# Notebook: a two-helix minibinder against a PIN domain

The target is a PIN domain-containing protein from Bacteria candidate phyla. The binder is a 68-residue minibinder. All structures and outcomes below are computed, not measured at the bench.

Target sequence: MKNGKSKPKVVLDTNVLVSALVFGGLPRQVTDLVAEKAIVLVTSEEAMTELRRIIRDKFPEYVQLTVQLEQLLRRYAKWMQLGNIDISVSTDPDDNKFIETALLSNCDFIISGDRHLLELKQYEGIKIVRPATFLKLYEF

Starting binder sequence: SEIEIVLDRIEYLIDQFDRDFPEYTGADDDEDGEYSPGVYSIEAALEMTRGFEKVLSRLIRELKEALQ

The predicted pose of the binder on its target:
Amino acid sequence: MKNGKSKPKVVLDTNVLVSALVFGGLPRQVTDLVAEKAIVLVTSEEAMTELRRIIRDKFPEYVQLTVQLEQLLRRYAKWMQLGNIDISVSTDPDDNKFIETALLSNCDFIISGDRHLLELKQYEGIKIVRPATFLKLYEF
Amino acid sequence: SEIEIVLDRIEYLIDQFDRDFPEYTGADDDEDGEYSPGVYSIEAALEMTRGFEKVLSRLIRELKEALQ
């Protein structure tokens, strides 16, 4: 008997995507699960714009790989339109787009390395965890 | 300046590495220590470290060129 659990829906903060592209490692293992359709990634144009800016400005040799990642996310991820929820949870406005994305899509997790987000532990039923913690929970 | 741009990229790289590295040691796991990522984290830690070294080496070369 299958437990009837649906695939986890997750939001990744931009630094997790940067790490997946530039370092690989545990963040890359999370993005691999999206391509394998084991998890549902939810994102926004605002998050992709931030990723492209960071890669262009800090890691320009990774621009082509970022284009390939975006094409994957356009195919497999869910894209949310932001601007519909007034969010004042974090003093860092860059964090609020991930929280709004997660709320609009009823995500299970925000996967982040940001200490400010991680210290919340959860927000309105959405768990906020590091990549290693997420991978441990889903025993891949 | 060109030098300041390269230094800013080096600082950003180091900050990103410092954010990621604790996950590979298991030291930041607040749960009663029942899980140890040590075995699989060694291979992943090596991958992350190789990525860091590759980018840092390029930035050091760019810095040397800017100082000439």

The modelled site centers on target F23, an exposed aromatic residue at the end of a helix. Next to it come the target's G24 and G25 in a loop, then L26, P27 and R28 in the following helix. Target K58, F59 and E61 line one edge, and target R130 to A132 line another.

The binder covers this surface with two helices. On helix 1, D8 pairs with target K58, L13, Q16 and F17 lie against target F23, and E23 and Y24 reach target A132 and L26. On helix 2, E47 forms a salt bridge with target R28, M48 and F52 cover target F23, and R58 pairs with target E61.

Each mutant is compared with the template, the running best design. At the outset, that is the starting binder.

## 1. M to I at position 48

After M to I at position 48, the predicted affinity for the target is far lower. M48 sits on the binder's helix 2, where its side chain rests on target F23. The computed placement of I48 is too uncertain to read contacts from, so the cause stays open. One possibility is that isoleucine, branched and less flexible than methionine, fits less well against the aromatic ring. The template is unchanged.

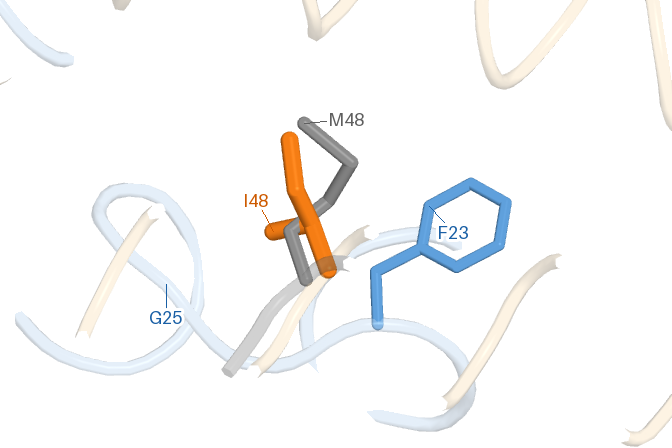
M to I at position 48, with the old side chain in gray, the new one in orange and target residues F23 and G25 in blue. Throughout, dashed lines are the polar contacts of just the one model drawn; the text counts only contacts that most of the models share.

## 2. E to D at position 23

Introducing E to D at position 23 is predicted to raise binding to the target. In the template, E23 near the end of helix 1 touches target R130, P131 and A132, and its side chain hydrogen-bonds to the backbone of A132. D23 keeps to R130 and A132 but gives up P131 and that hydrogen bond. Elsewhere, the binder's Q16 gains target V18 and its P22 gains target R130. Aspartate keeps the negative charge beside the positive R130 on a shorter side chain, which probably suits this spot. D23 is carried forward in the new template.

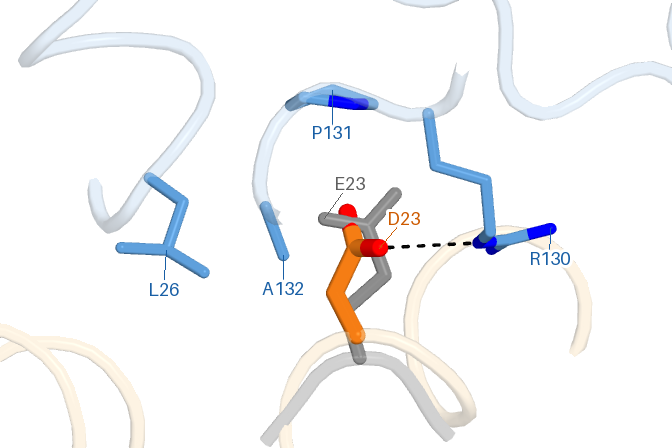
E to D at position 23, with target residues L26, R130, P131 and A132.

## 3. R to H at position 19

In the R to H variant at position 19, the predicted bond with the target is about as strong as in the template. R19, on helix 1, lies against target N15 and G113, while its backbone hydrogen-bonds to target R130. H19 loses both side-chain contacts but keeps the backbone bond, which does not depend on the side chain. The binder's D23 also gains a hydrogen bond to the backbone of target A132, which may offset the loss. The template stays as it is.

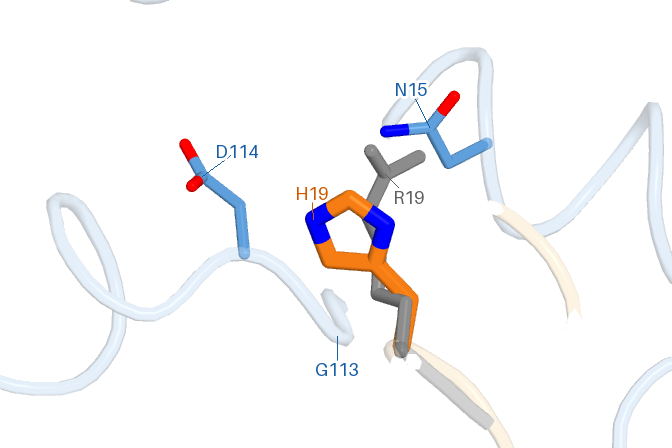
R to H at position 19, with target residues N15, G113 and D114.

## 4. A to G at position 44, F to L at position 52

Re: A to G at position 44 with F to L at position 52 on this binder — it is predicted to bind the target more loosely. Both residues are on helix 2. A44 rests on target G25 and L26, and G44 makes only slight contact there and with Q29. L52 still reaches target F23, as F52 does. On helix 1, the binder's P22 and D23 both let go of target R130. Glycine has no side chain to cover nonpolar L26, a likely part of the loss, but the mutant cannot separate that from the missing aromatic ring at 52. Neither change is kept.

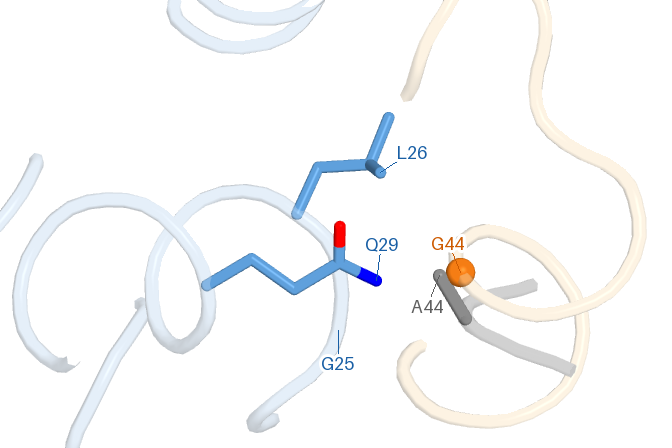
A to G at position 44, with target residues G25, L26 and Q29.

## 5. E to S at position 47, F to Y at position 52

For binding to the target, E to S at position 47 together with F to Y at position 52 is predicted to be strongly detrimental. E47, on helix 2, touches target G24 and G25, hydrogen-bonds to the backbone of G25 and forms a salt bridge with target R28. S47 keeps none of this and only grazes target F23. Y52 still covers F23. The binder's D8 also loses its salt bridge with target K58, while R9 gains one with target E61. Serine is short and uncharged, so it cannot pair with R28; this probably matters, though the share due to Y52 is unknown. The template holds.

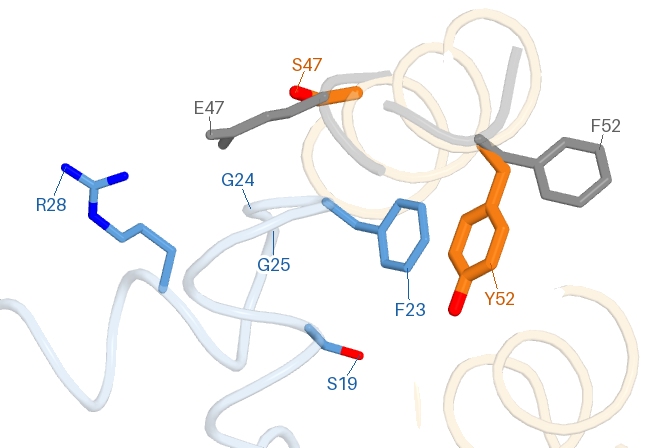
E to S at position 47 and F to Y at position 52, with target residues S19, F23, G24, G25 and R28.

## 6. E to D at position 47, K to P at position 54

Owing to E to D at position 47 and K to P at position 54, the complex is predicted to weaken greatly. D47 has no lasting contact with the target, so the salt bridge with target R28 and the hydrogen bond to the G25 backbone both go. K54, farther along helix 2, makes only a faint contact with target Y62, and P54 makes none. The binder's R19 and A44 also lose their respective contacts with target G113 and G25. Proline tends to disrupt helices and may have shifted helix 2, but the pair does not show which change does the harm. The template is unchanged.

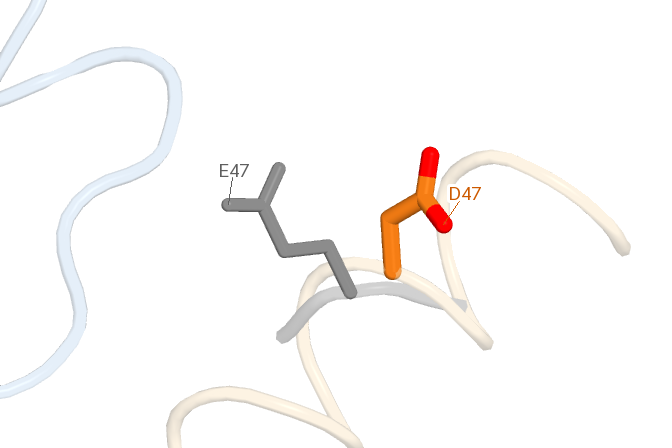
E to D at position 47, with the old binder laid onto the new pose and no target residue close enough to be drawn.

## 7. L to V at position 13, Y to W at position 40

After L to V at position 13 and Y to W at position 40, the predicted affinity for the target is about the same. V13, on helix 1, still touches target F23 and F59, just as L13 does. In the loop between the helices, Y40 has no lasting contact in the template, while W40 rests on target L26. Other contacts are traded: the binder's V55 gains F23, and F17 loses it. Valine is smaller than leucine but equally nonpolar, which may be why it serves here. Neither change is carried forward.

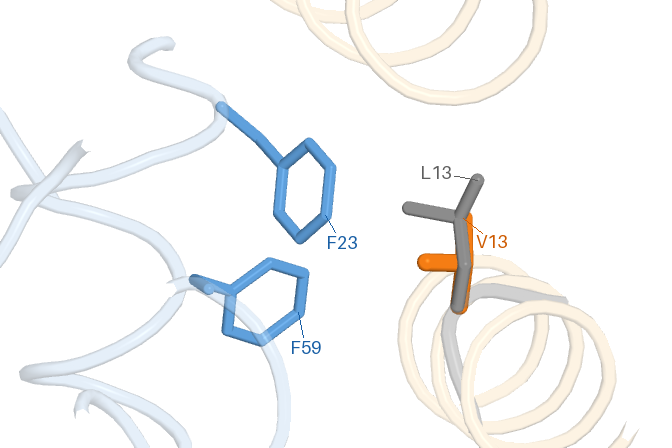
L to V at position 13, with target residues F23 and F59.

## 8. D to W at position 8

Introducing D to W at position 8 is predicted to lower binding to the target by a wide margin. D8 sits near the start of helix 1, and its one contact is a salt bridge with target K58. W8 has no lasting contact with the target. Tryptophan is large and uncharged, so it cannot replace the charge pairing with lysine, the likely reason for the drop. The change stands alone here, so the result belongs to position 8. The template keeps D8.

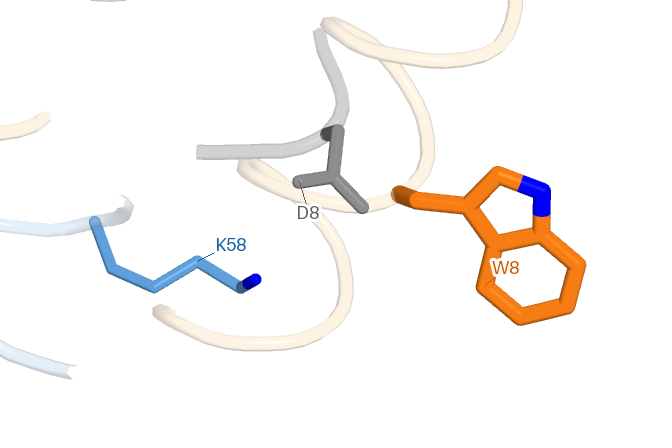
D to W at position 8, with target residue K58.

## 9. D to M at position 23, Y to W at position 24

In the variant with D to M at position 23 and Y to W at position 24, the predicted bond with the target is far weaker than in the template. M23 touches target G113, R130 and P131 but loses A132. Y24 rests on target L26 and hydrogen-bonds to its backbone, and W24 does neither. Farther up helix 1, the binder's L13 loses target F59, and Q16 loses N15 and V18. Methionine offers no charge to R130, a plausible part of the loss, though the two changes cannot be told apart. The template is unchanged.

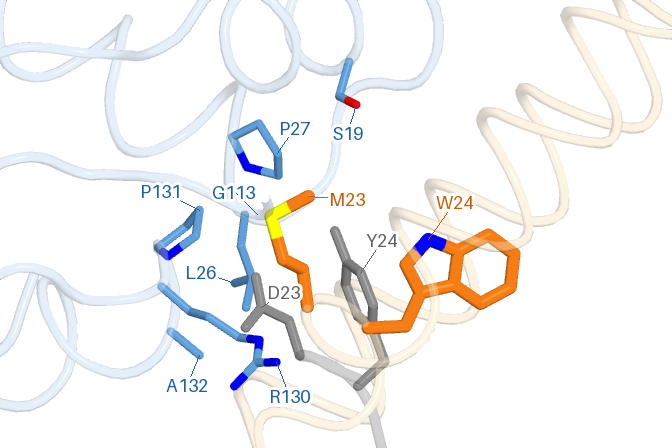
D to M at position 23 and Y to W at position 24, with target residues S19, L26, P27, G113, R130, P131 and A132.

## 10. R to K at position 19, G to N at position 51

Re: R to K at position 19 with G to N at position 51 on this binder — it is predicted to bind the target more tightly. K19 keeps its contact with target N15 and its backbone hydrogen bond to R130, losing only G113. On helix 2, G51 barely meets target V22 and F23, while N51 lies against F23 and hydrogen-bonds to its backbone. The binder's D23 also gains a hydrogen bond to the backbone of target A132. Asparagine brings a polar side chain that glycine lacks, so N51 may well contribute, but the changes were not tested apart. Both K19 and N51 join D23 in the new template.

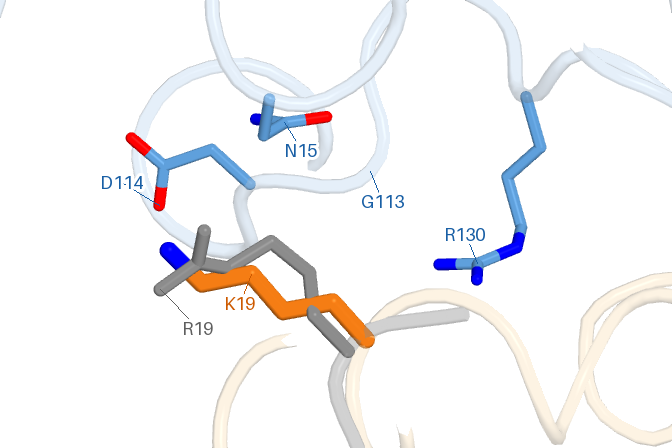
R to K at position 19, with target residues N15, G113, D114 and R130.

## 11. E to Q at position 47, F to I at position 52

For binding to the target, E to Q at position 47 with F to I at position 52 is predicted to be strongly detrimental. Q47 still touches target G24 and hydrogen-bonds to the backbone of G25, but the salt bridge with target R28 is gone. I52 remains against target F23. Glutamine is close to glutamate in size but has no charge, so the lost pairing with R28 is a likely factor. The loss of the aromatic ring at 52 may be another. The template stands.

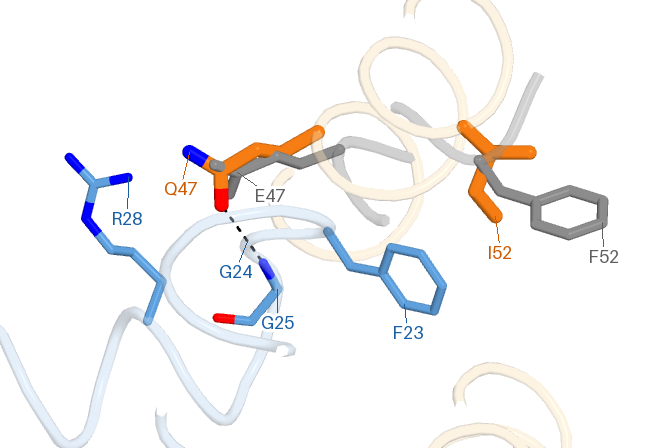
E to Q at position 47 and F to I at position 52, with target residues F23, G24, G25 and R28.

## 12. Q to E at position 16, Y to V at position 24

Owing to Q to E at position 16 and Y to V at position 24, the complex is predicted to weaken. Mid-helix 1, Q16 touches target V18 and F23; E16 keeps F23 and exchanges V18 for N15. V24 still rests on target L26 but loses the hydrogen bond to its backbone. Valine has no polar group to make that bond, which may account for some of the loss, with E16's share unresolved. Neither change is kept.

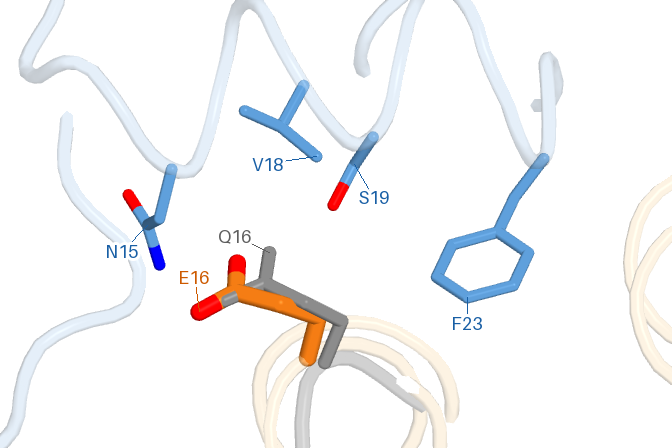
Q to E at position 16, with target residues N15, V18, S19 and F23.

## 13. Y to V at position 24, E to D at position 47

After Y to V at position 24 and E to D at position 47, the predicted affinity for the target is lower. V24 has no lasting contact here, so both the packing against target L26 and the hydrogen bond to its backbone are lost. D47 keeps its hydrogen bond to the G25 backbone but loses target G24 and the salt bridge with R28. The binder's M48 gains target G25 and P27, evidently not enough to compensate. Aspartate has the right charge but is shorter than glutamate, and may fall short of R28. The template is unchanged.

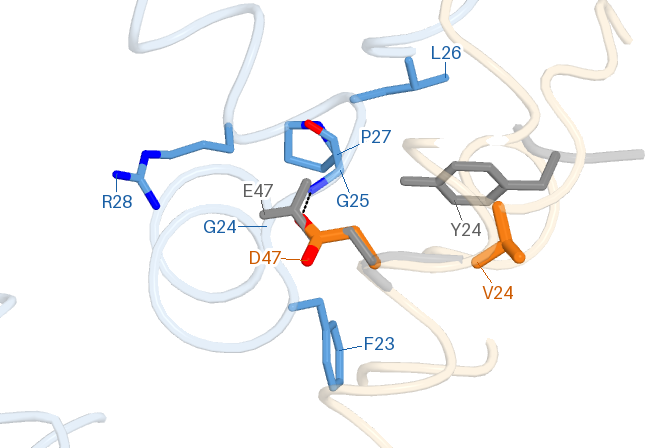
E to D at position 47 and Y to V at position 24, with target residues F23, G24, G25, L26, P27 and R28.

## 14. D to N at position 20

Introducing D to N at position 20 is predicted to lower binding to the target. D20, on helix 1, hydrogen-bonds to target S19 and touches F23. N20 leaves F23 but hydrogen-bonds to S19 and to both the side chain and backbone of target N15. Locally, that looks like a gain, so the contacts at this position do not explain the result. Elsewhere, the binder's P22 and D23 lose their contact with target R130, which may be part of the answer. The template keeps D20.

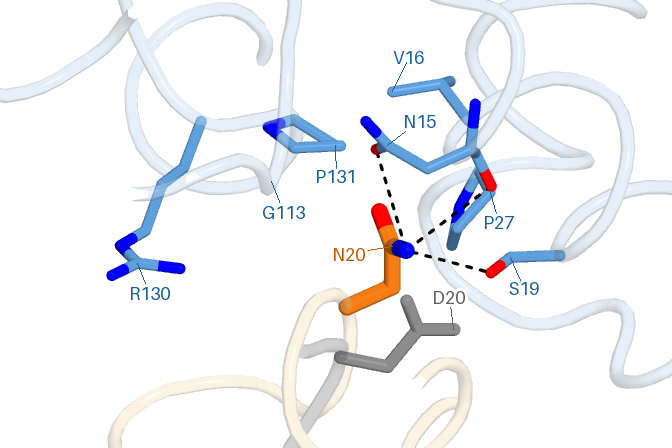
D to N at position 20, with target residues N15, V16, S19, P27, G113, R130 and P131.

## 15. S to V at position 36

In the S to V variant at position 36, the predicted bond with the target is about as strong as in the template. Position 36 lies in the loop between the helices, and neither S36 nor V36 has a lasting contact with the target. With nothing gained or lost at the interface, a flat result is unsurprising. The change is not carried forward.

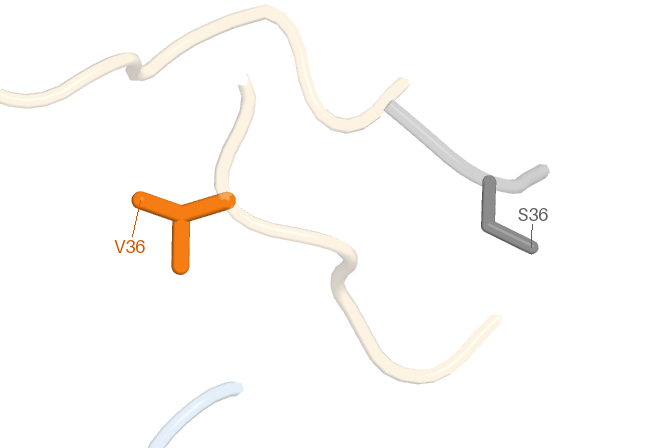
S to V at position 36, with the old binder laid onto the new pose and no target residue close enough to be drawn.

## 16. I to R at position 5

Re: I to R at position 5 on this binder — it is predicted to bind the target about as well as the template. Position 5 is at the start of helix 1, and neither I5 nor R5 has a lasting contact with the target. Nearby, the binder's R9 moves its hydrogen bond from the backbone of target D57 to that of K58, a like-for-like exchange. The template stays as it is.

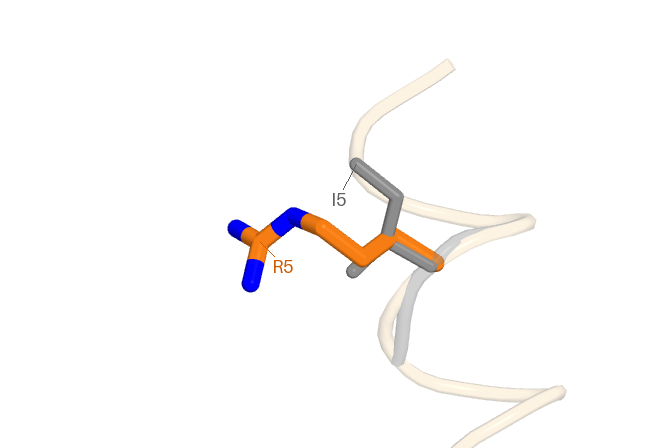
I to R at position 5, with no target residue close enough to be drawn.

## The best design

The overall best is the starting binder with D23, K19 and N51. It is predicted to bind far better than the start, and its modelled interface is confident.

Final binder sequence: SEIEIVLDRIEYLIDQFDKDFPDYTGADDDEDGEYSPGVYSIEAALEMTRNFEKVLSRLIRELKEALQ

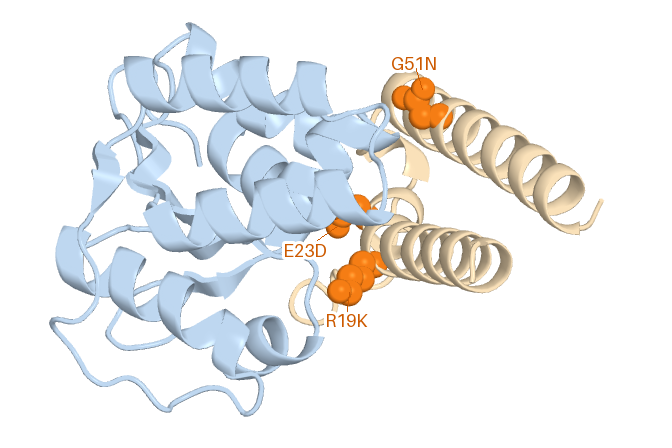
The whole final complex, with the target in pale blue, the binder in pale orange and the side chains that differ from the start as orange spheres.

## What this target wants from a binder

The predictions favor a nonpolar cover over target F23, with matched charges around it. On helix 2, they favor M48 over isoleucine. They also favor F52: leucine, tyrosine and isoleucine all accompany losses while still touching F23, though always beside a change at another position.

Acids belong opposite the target's basic residues. D8 facing K58 has the clearest support, since its change was tested alone. E47 facing R28 comes next: serine, aspartate and glutamine all lose the salt bridge and all come out lower, but never as single changes. At position 23, near R130, aspartate is favored over glutamate. D20 is also favored over asparagine, for reasons the contacts leave unclear.

Y24 appears to want both its ring and its polar group, to cover L26 and bond to its backbone; tryptophan and valine fare worse, each in company. N51 is promising for its bond to the F23 backbone, though it arrived together with K19. Position 19 itself seems tolerant, since histidine matches arginine.

Positions 5 and 36 have no lasting contact with the target and accept change freely, so they offer little leverage. What the predictions advise against is removing charge at 8 or 47, trimming A44 to glycine, and, more tentatively, placing proline at 54 within helix 2.